Engineer: The target is a PqqD family protein from an unclassified Rathayibacter, possibly one domain of it: MTTVDPGALDHAVWARSDQLAFVEDDTEAVLLDLLSPFPVPLVLKGTAHAIWRRLEHPSTTVEILAGLADEYGVPREVLEEDVLSFLLQLSTADVVHRLPSR

The starting design is a 79-residue minibinder: SPAFFRNAKGPAGEADEDTEEARKEVEELLKELEKKVESAKKPRDYLRFKRYYRNLREVLEEEYLSLTVLIEIIEQVLA

Co-folded model of the target and the binder:
């Protein structure tokens, strides 16, 4: 990959791991990876929880940003770095996966 | 940032009274999951349900989740 392009991941599709069970309310989600060798629950709050809710169905980065921008009443550019960072952190934690493209 | 993620050590979920009845319900649900392991026809299903059972047993024993949350999770697994 060349130097970072702000829109390079716009069309990446993100999906929840299918091995997770979870319980959530208005403020947080408690996730358990049922196949992990270390079955310690993960608690998502705030923006991470909001991103999680937007992944009820597989969604592109653009779709996630658009939904959050509308929800919070801010331009997508305000959220872009933080949302991408969270998606990558969730992917590292095996909470979400980037689906194969094309 | 990492401040938005928290691994739960100790009970996660709503902390309320864990009762003897809730414990009994968890044990009954885990028995149903064990039956799925024993009746699995495909090796993939056997391995998956066996791992679910071991992990959920560990969650119970280590008290990672309140019993109320654990009941909901096991019910999802069994559905």
């Amino acid at each position: 990959m060349t130097t970072v392009d702000p829109g390079a991941l716009d069309h990446a599709v993100w999906a929840r791991s299918d091995q997770l069970a979870f319980v959530e309310d208005d403020t947080e989600a408690v996730l358990l990876d049922l196949l992990s060798p270390f079955p310690v629950p993960l608690v998502l709050k705030g923006t991470a929880h909001a991103i999680w809710r937007r992944l009820e169905h597989p969604s592109t980065t653009v779709e996630i940003l658009a939904g959050l921008a509308d929800e919070y009443g801010v331009p997508r550019e305000v959220l872009e770095e933080d949302v991408l960072s969270f998606l990558l952190q969730l992917s590292t934690a095996d909470v979400v996966h980037r689906l194969p493209s094309r | 940032s990492p401040a938005f993620f928290r691994n739960a050590k100790g009970p996660a979920g709503e902390a309320d009274e864990d009762t003897e009845e809730a414990r009994k319900e968890v044990e009954e649900l885990l028995k149903e999951l064990e039956k799925k392991v024993e009746s699995a026809k495909k090796p993939r299903d056997y391995l998956r349900f066996k791992r679910y059972y071991r992990n959920l047993r560990e969650v119970l024993e280590e008290e990672y989740l309140s019993l109320t949350v654990l009941i909901e999770i096991i019910e999802q697994v069994l559905a």

Where do they meet?

Analyst: The binder's N-terminal loop hydrogen-bonds to a target strand at Val43 and reaches the target's helical Phe86 and Leu90. Binder helix 2 lies against the target loop from Leu34 to Pro41, while helix 3 covers target strand residues Ala21, Val23 and Leu32. All structures and binding outcomes here are predictions, with no measurements behind them.

Engineer: What happens with Phe4 to Ile and Ile73 to Gly in the binder?

Analyst: Phe4, in the N-terminal loop, rests on target Phe86, and Ile73, in helix 3, on target Ala21 and Leu32. Predicted binding is greatly reduced, and no reliable complex emerges. Removing hydrophobic surface at two separate patches may be responsible.

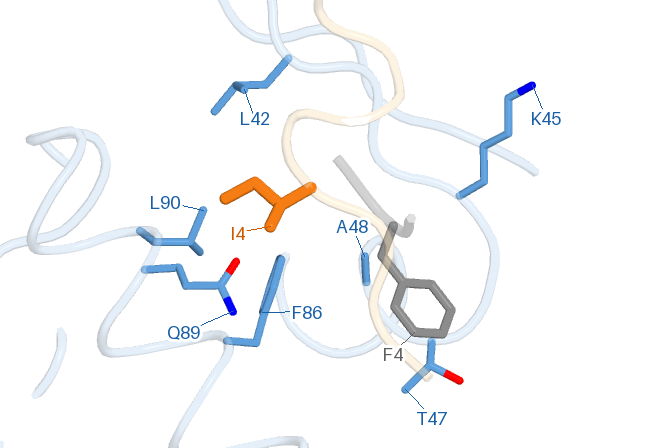
Binder Phe4 to Ile, with the old side chain gray, the new one orange, and target residues including Phe86 and Leu90 blue. Here and below, any dashes link polar atoms that lie close in one sampled model; only those that persist from model to model count as bonds in the text.

Engineer: And Ala8 to Glu with Arg51 to Gln?

Analyst: Loop residue Ala8 touches target Pro41 and shares a backbone hydrogen bond with it, while Arg51 in helix 2 meets target Leu35. Predicted binding is essentially unchanged. Glu8 loses its hold, Gln51 keeps the Leu35 contact, and binder Phe4 gains target Gln89, perhaps compensating. Neither mutation is kept.

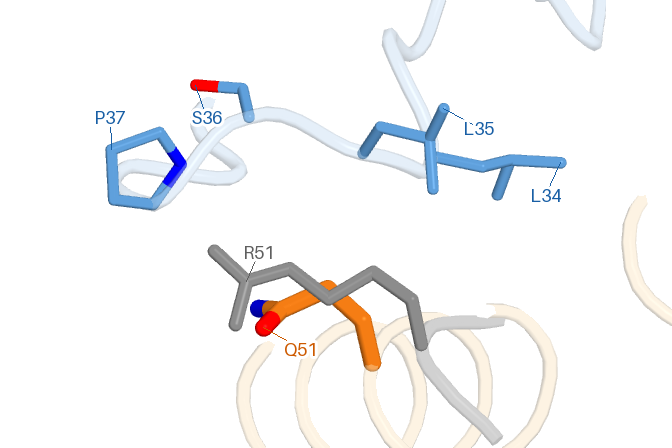
Binder Arg51 to Gln beside target Leu34, Leu35, Ser36 and Pro37.

Engineer: What about Pro2 to Asn, Phe4 to Gly, Glu72 to Pro and Gln76 to His?

Analyst: Pro2 grazes target Gln89 and Phe4 meets target Phe86. In helix 3, Glu72 touches target Val23 and Gln76 hydrogen-bonds to the target's Phe22 backbone. Predicted affinity decreases sharply, leaving no dependable binding mode. Glycine removes an aromatic ring and proline tends to break helices, so either could contribute.

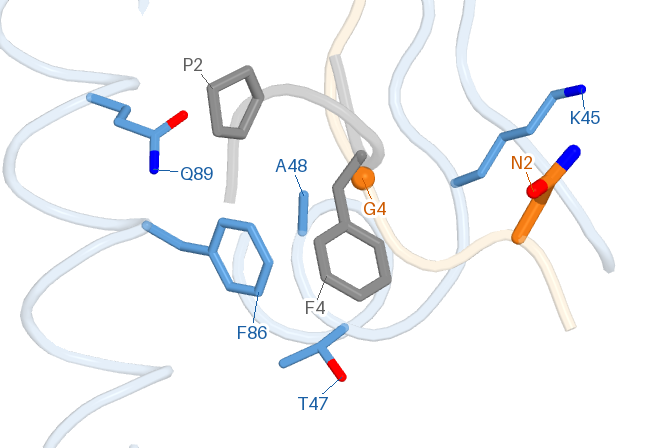
Binder Phe4 to Gly and Pro2 to Asn near target Thr47, Phe86 and Gln89.

Engineer: How do Tyr52 to Gln and Ile73 to Val fare?

Analyst: Tyr52 in helix 2 hydrogen-bonds to target Gln19 and lies against target Leu34 and Leu35; Ile73 covers target Ala21 and Leu32. The pair is predicted to diminish binding. Gln52 retains only Leu34, Val73 merely brushes the target, and binder Val77 loses target Leu34. Both smaller side chains seem to leave the interface underfilled.

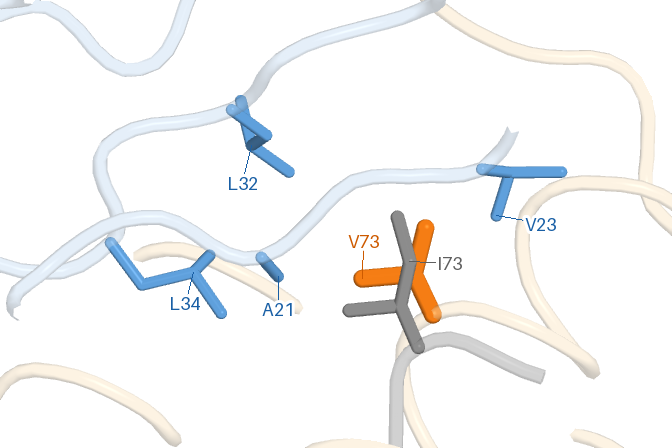
Binder Ile73 to Val with target Ala21, Val23, Leu32 and Leu34.

Engineer: And Tyr64 to Leu alone?

Analyst: Tyr64, in the loop between helices 2 and 3, spans target Pro39, Val40 and Pro41. Predicted binding is reduced. Leucine reaches only Pro41, although binder Arg51 gains a hydrogen bond to the target's Leu35 backbone. A flat aromatic ring probably covers this proline-rich stretch better.

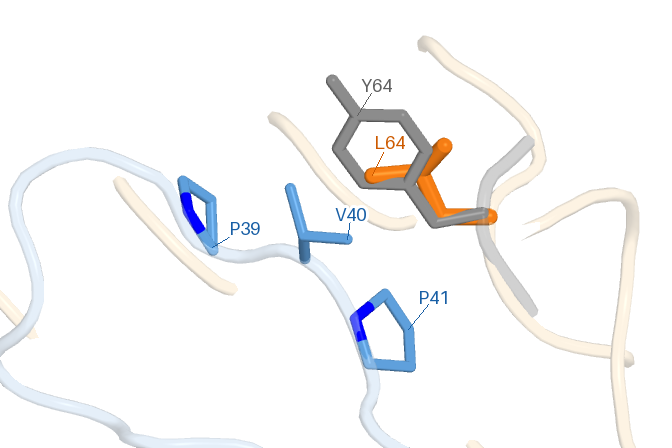
Binder Tyr64 to Leu beside target Pro39, Val40 and Pro41.

Engineer: What comes of Phe5 to Asp with Ile73 to Arg?

Analyst: Loop residue Phe5 sits among target Leu42, Leu44, Phe86 and Leu90, and Ile73 against target Ala21 and Leu32. Predicted affinity decreases steeply. The binder cannot be placed with confidence, plausibly because burying charges against nonpolar patches is costly.

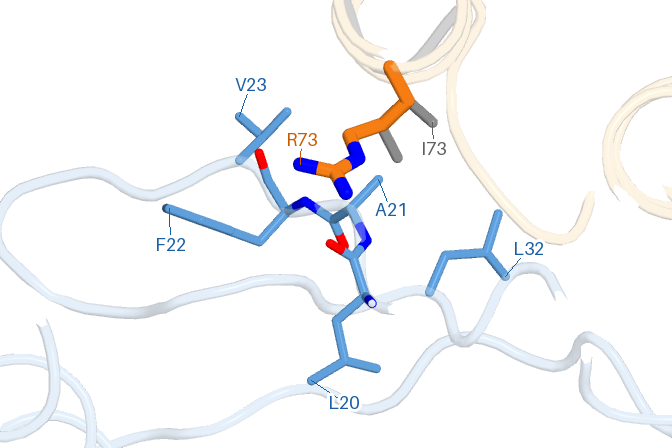
Binder Ile73 to Arg, overlaid on the earlier design's pose, near target Ala21, Val23 and Leu32.

Engineer: How about Pro2 to Thr and Glu58 to Ile?

Analyst: Pro2 only skims target Gln89, while Glu58 in helix 2 leans on target Pro39. Predicted binding stays about the same, so the starting design remains the best design so far. Thr2 makes no lasting contact, Ile58 still meets Pro39, and binder Val77 loses target Leu34. The Pro39 contact apparently needs no charge.

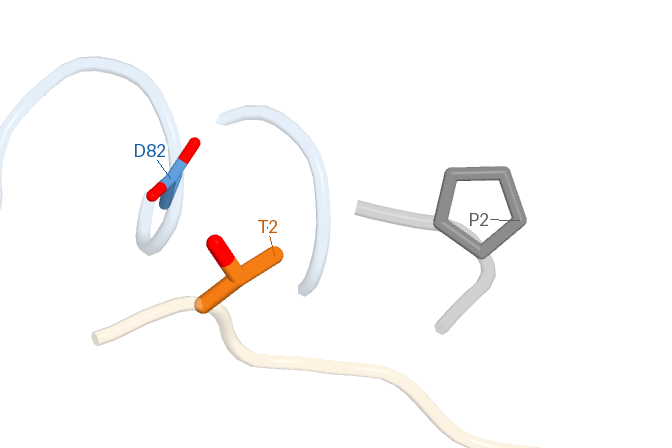
Binder Pro2 to Thr near target Asp82, with the old binder overlaid on the new pose.

Engineer: And Phe4 to Ile, Phe5 to Leu, Arg6 to Tyr and Ile73 to Tyr?

Analyst: The phenylalanines cover the patch around target Phe86, Arg6 pairs backbones with target Val43, and Ile73 meets target Ala21 and Leu32. These mutations are predicted to diminish binding greatly. No credible complex results, which suggests that shape matters as well as hydrophobicity.

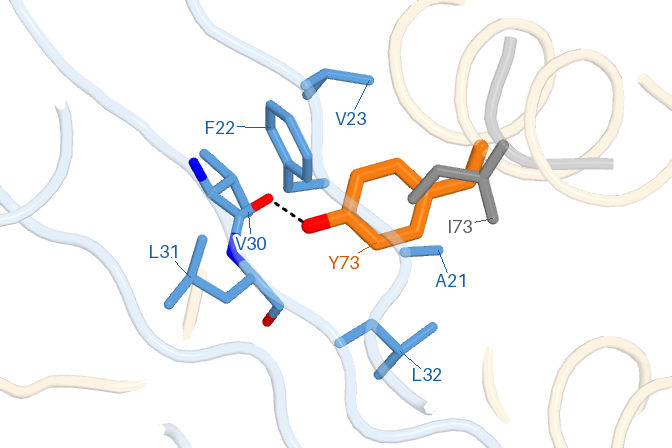
Binder Ile73 to Tyr with target Ala21, Val23, Val30 and Leu32.

Engineer: What of Ser1 to Thr, Phe4 to Gln, Leu56 to Met and Gln76 to Lys?

Analyst: Ser1 has no stable partner, Phe4 touches target Phe86, Leu56 in helix 2 touches target Leu34, and Gln76 bonds to the target's Phe22 backbone. Predicted affinity decreases. Thr1 stays free, Gln4 just grazes target Val43, and binder Ala3 takes over at Phe86. Met56 shifts to target Leu32, and Lys76 keeps the hydrogen bond. Alanine may be a poor substitute for the ring, though no mutation is isolated.

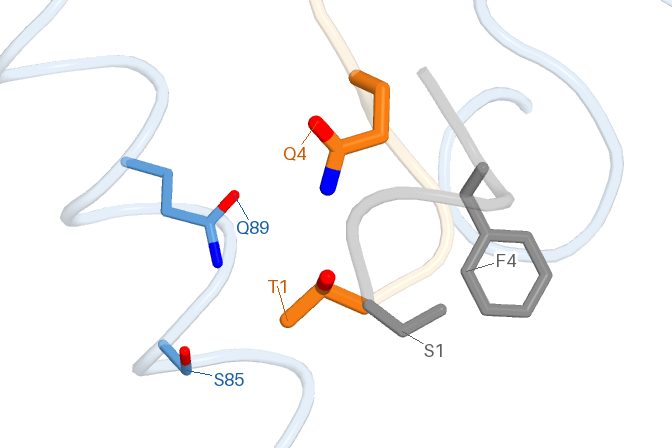
Binder Phe4 to Gln and Ser1 to Thr near target Ser85 and Gln89, with the old binder overlaid on the new pose.

Engineer: What do Glu14 to Asn and Ile73 to Met do?

Analyst: Loop residue Glu14 has no regular target contact, and Ile73 rests on target Ala21 and Leu32. Predicted binding is improved, making this the best design so far. Asn14 also sits idle, while Met73 keeps both contacts and adds target Phe22, Val23 and Val30. A flexible, unbranched side chain plausibly follows these strands better, though a contribution from Asn14 cannot be excluded. Both carry forward.

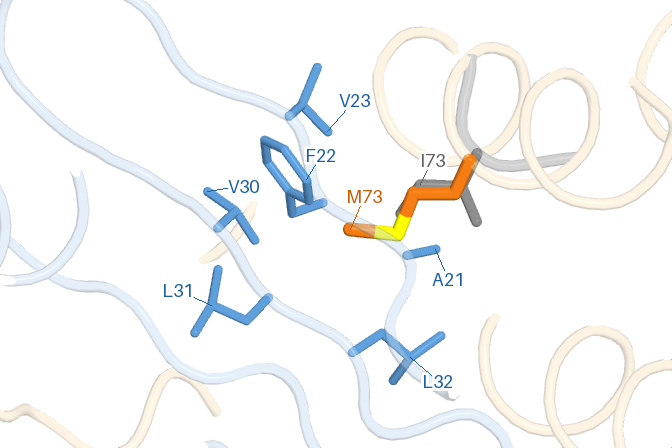
Binder Ile73 to Met with target Ala21, Phe22, Val23, Val30 and Leu32.

Engineer: And Val59 to Met?

Analyst: Val59 in helix 2 touches target Leu32 and Pro39. This single mutation is predicted to boost binding and is kept. Met59 holds both contacts and extends to target Pro41, while binder Tyr64 gives up target Pro39 and Val40. The longer side chain probably fills the space between strand and loop well enough to outweigh that loss.

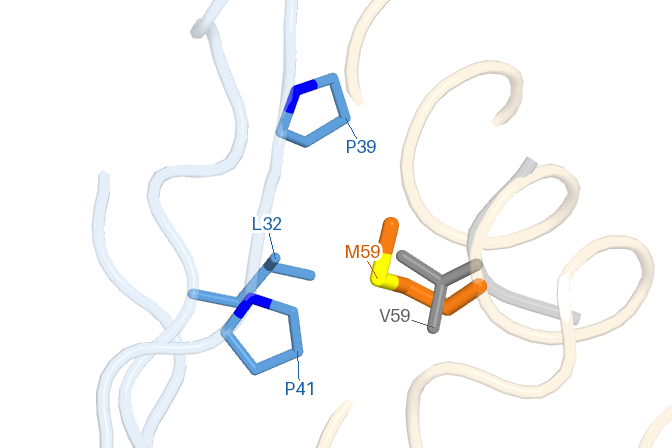
Binder Val59 to Met among target Leu32, Pro39 and Pro41.

Engineer: What about Phe4 to Tyr, Leu56 to His, Glu72 to Ile and Met73 to Phe?

Analyst: Phe4, Leu56 and Glu72 touch target Phe86, Leu34 and Val23 respectively, and Met73 spreads over the target strands around Ala21 and Leu32. Against the best design so far, predicted binding is greatly reduced, with no trustworthy placement. A rigid ring at 73 or a polar one at 56 may fit badly, but their effects cannot be separated.

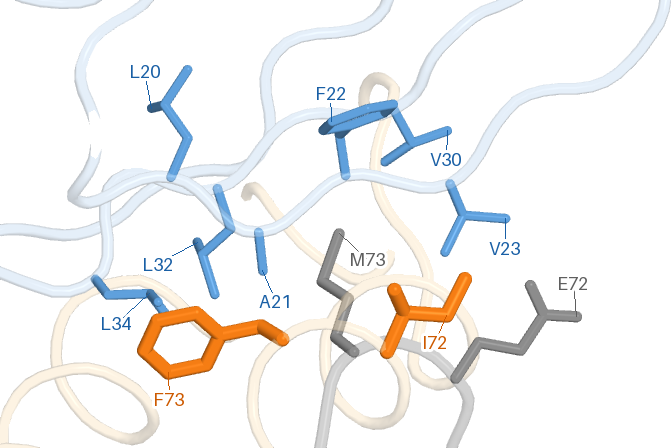
Binder Met73 to Phe and Glu72 to Ile, overlaid on the earlier design's pose, near target Ala21, Val23 and Leu32.

Engineer: How do Ala3 to Asn and Phe4 to Trp compare?

Analyst: Ala3 brushes target Val43, and Phe4 lies on target Phe86. Predicted affinity is about level, and neither is kept. Asn3 behaves like alanine, while Trp4 retains Phe86, adds target Gln89 and forms a backbone hydrogen bond with Val43. The larger ring seems tolerated, without a clear gain here.

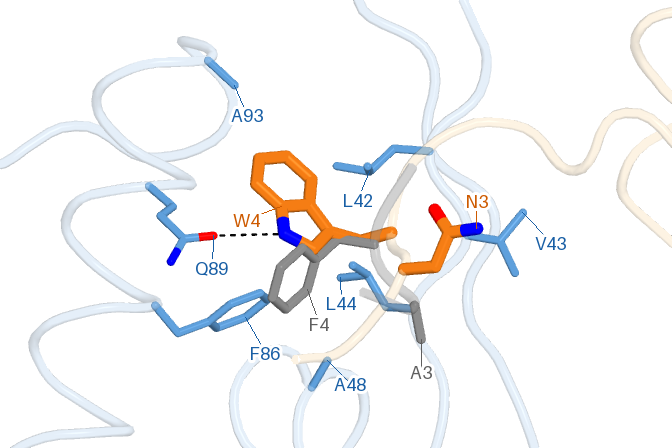
Binder Phe4 to Trp and Ala3 to Asn beside target Val43, Phe86 and Gln89.

Engineer: And Pro2 to Phe?

Analyst: Pro2 has no persistent contact in the best design so far. Predicted binding is effectively unchanged, so proline stays. Phe2 does settle against target Thr47, Ala48, Ile51, Asp82 and Phe86, so added contacts alone do not explain the outcome.

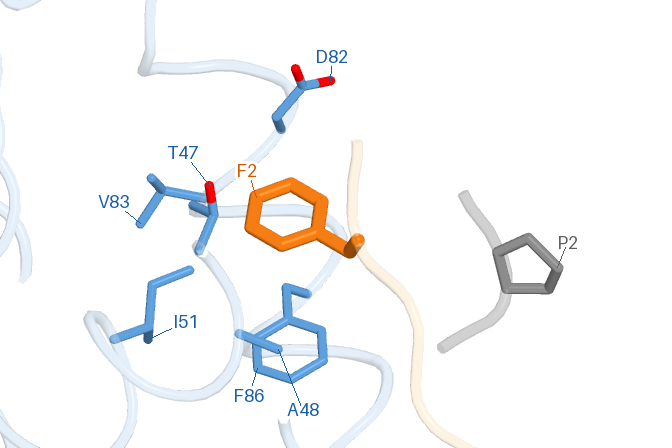
Binder Pro2 to Phe near target Thr47, Ile51 and Phe86, with the old binder overlaid on the new pose.

Engineer: What does Pro11 to Tyr do?

Analyst: Pro11 is a loop residue with no settled target contact. Predicted affinity decreases. Tyr11 finds no partner either, so the contacts offer no explanation; proline may help hold the loop's shape.

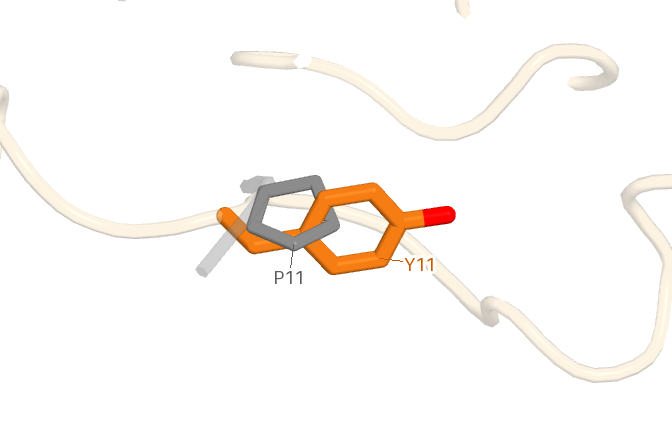
Binder Pro11 to Tyr, with no target residue close enough to be drawn.

Engineer: And Phe4 to Trp, Phe5 to Gly, Ala12 to Val and Glu58 to Ile?

Analyst: Phe4 meets target Phe86, Phe5 by now only target Leu42, and Glu58 target Pro39. Loop residue Ala12 skims target Val30, Pro41 and Val43. Predicted affinity increases, and all four carry forward. Trp4 covers target Leu42, Leu44, Phe86, Gln89 and Leu90, largely Phe5's original patch, while Gly5 pairs backbones with target Val43. Val12 engages what alanine skimmed, and Ile58 keeps Pro39. Binder Arg54 and Asn55 gain hydrogen bonds to the target backbone at Pro37 and Asp33 respectively.

Trp4 and Ile58 each appear in earlier designs without a gain, so context may matter. Glycine perhaps makes room for the tryptophan while valine secures the loop.

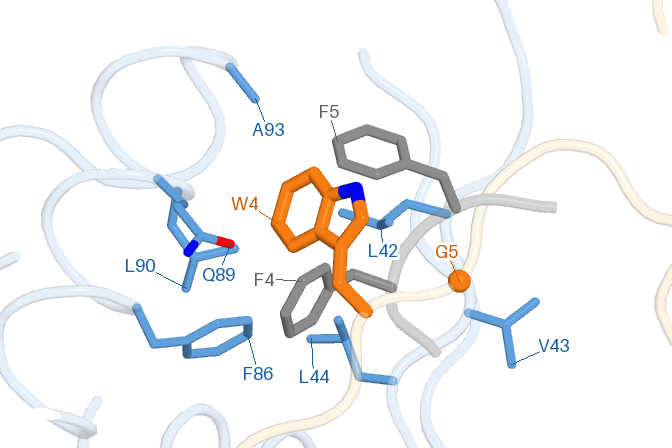
Binder Phe4 to Trp and Phe5 to Gly with target Leu42, Val43, Leu44, Phe86 and Leu90.

Engineer: What follows from Pro2 to Arg and Gln76 to Tyr?

Analyst: Pro2 now nestles against target Thr47, Ile51, Asp82 and Phe86, and Gln76 bonds to the target's Phe22 backbone. The pair is predicted to diminish binding severely. Arg2 disengages, and binder Trp4 loses target Leu42, Phe86 and Gln89. Tyr76 touches target Ala21 and Phe22 without the hydrogen bond. A loosened N-terminal loop and the missing bond could both contribute.

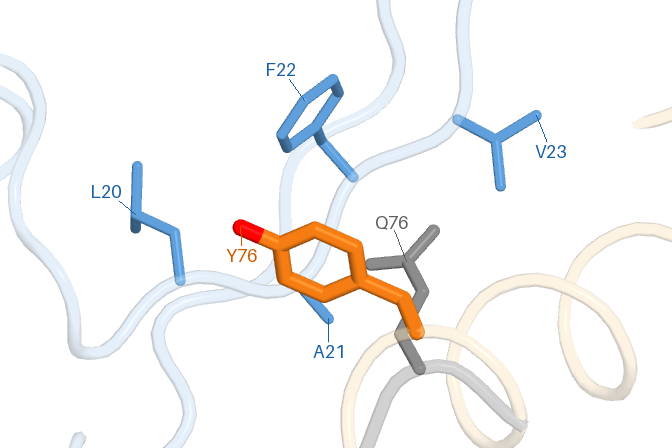
Binder Gln76 to Tyr beside target Leu20, Ala21, Phe22 and Val23.

Engineer: How about Gly5 to Arg, Tyr52 to Lys, Leu56 to Glu and Tyr64 to Phe?

Analyst: Gly5 pairs with target Val43, and Tyr52 engages target Gln19, Leu34 and Leu35. Leu56 also touches Leu34, and Tyr64 meets target Pro41. Predicted binding is greatly reduced, and no convincing complex forms. Charges beside the target's leucines are a plausible cause, as is crowding at binder position 5.

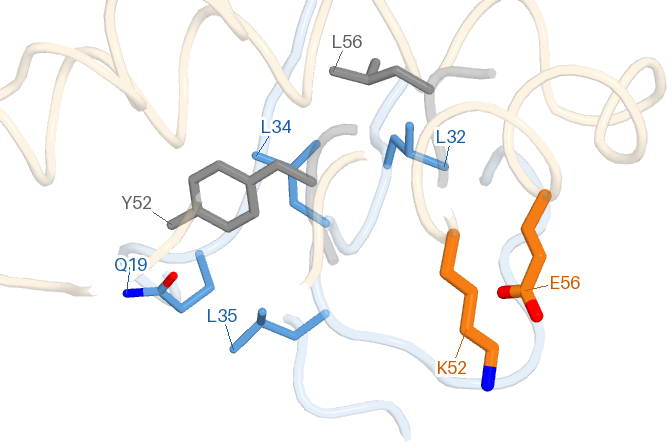
Binder Tyr52 to Lys and Leu56 to Glu, overlaid on the earlier design's pose, near target Gln19, Leu34 and Leu35.

Engineer: Which design is best overall?

Analyst: It carries Phe4 to Trp, Phe5 to Gly, Ala12 to Val, Glu14 to Asn, Glu58 to Ile, Val59 to Met and Ile73 to Met, and its predicted binding is greatly improved over the start. Its sequence is: SPAWGRNAKGPVGNADEDTEEARKEVEELLKELEKKVESAKKPRDYLRFKRYYRNLRIMLEEEYLSLTVLIEMIEQVLA

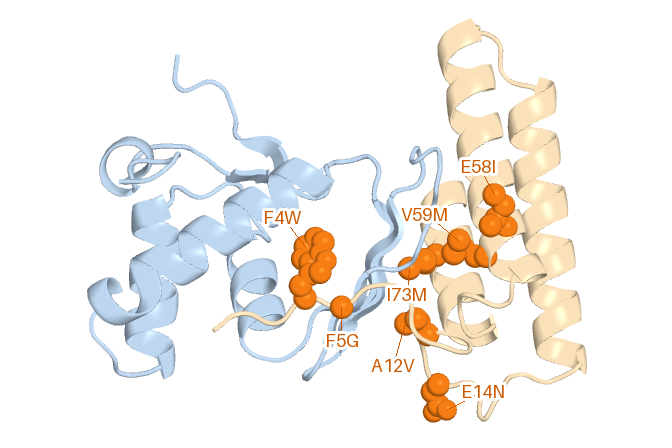
The whole final complex, with the target pale blue, the binder pale orange, and side chains that differ from the start as orange spheres.

Engineer: So what does this target want from a binder?

Analyst: The predictions favor an aromatic at binder position 4 against target Phe86, with the best design combining Trp4, Gly5 and Val12 and pairing backbones with target Val43. They favor flexible hydrophobic side chains at binder positions 59 and 73, both near target Leu32, with the cleanest evidence for Met59. They also favor keeping binder Tyr52 and Leu56 on target Leu34, binder Tyr64 on target Pro41, and hydrogen bonds from binder Asn55 and Gln76 to the target backbone.

They disfavor charges on the nonpolar patches and small or aromatic side chains at binder position 73, although that evidence comes from combined mutations. Binder Pro11 looks worth keeping despite its lack of contacts, as does Pro2 once it lies against the target's helices.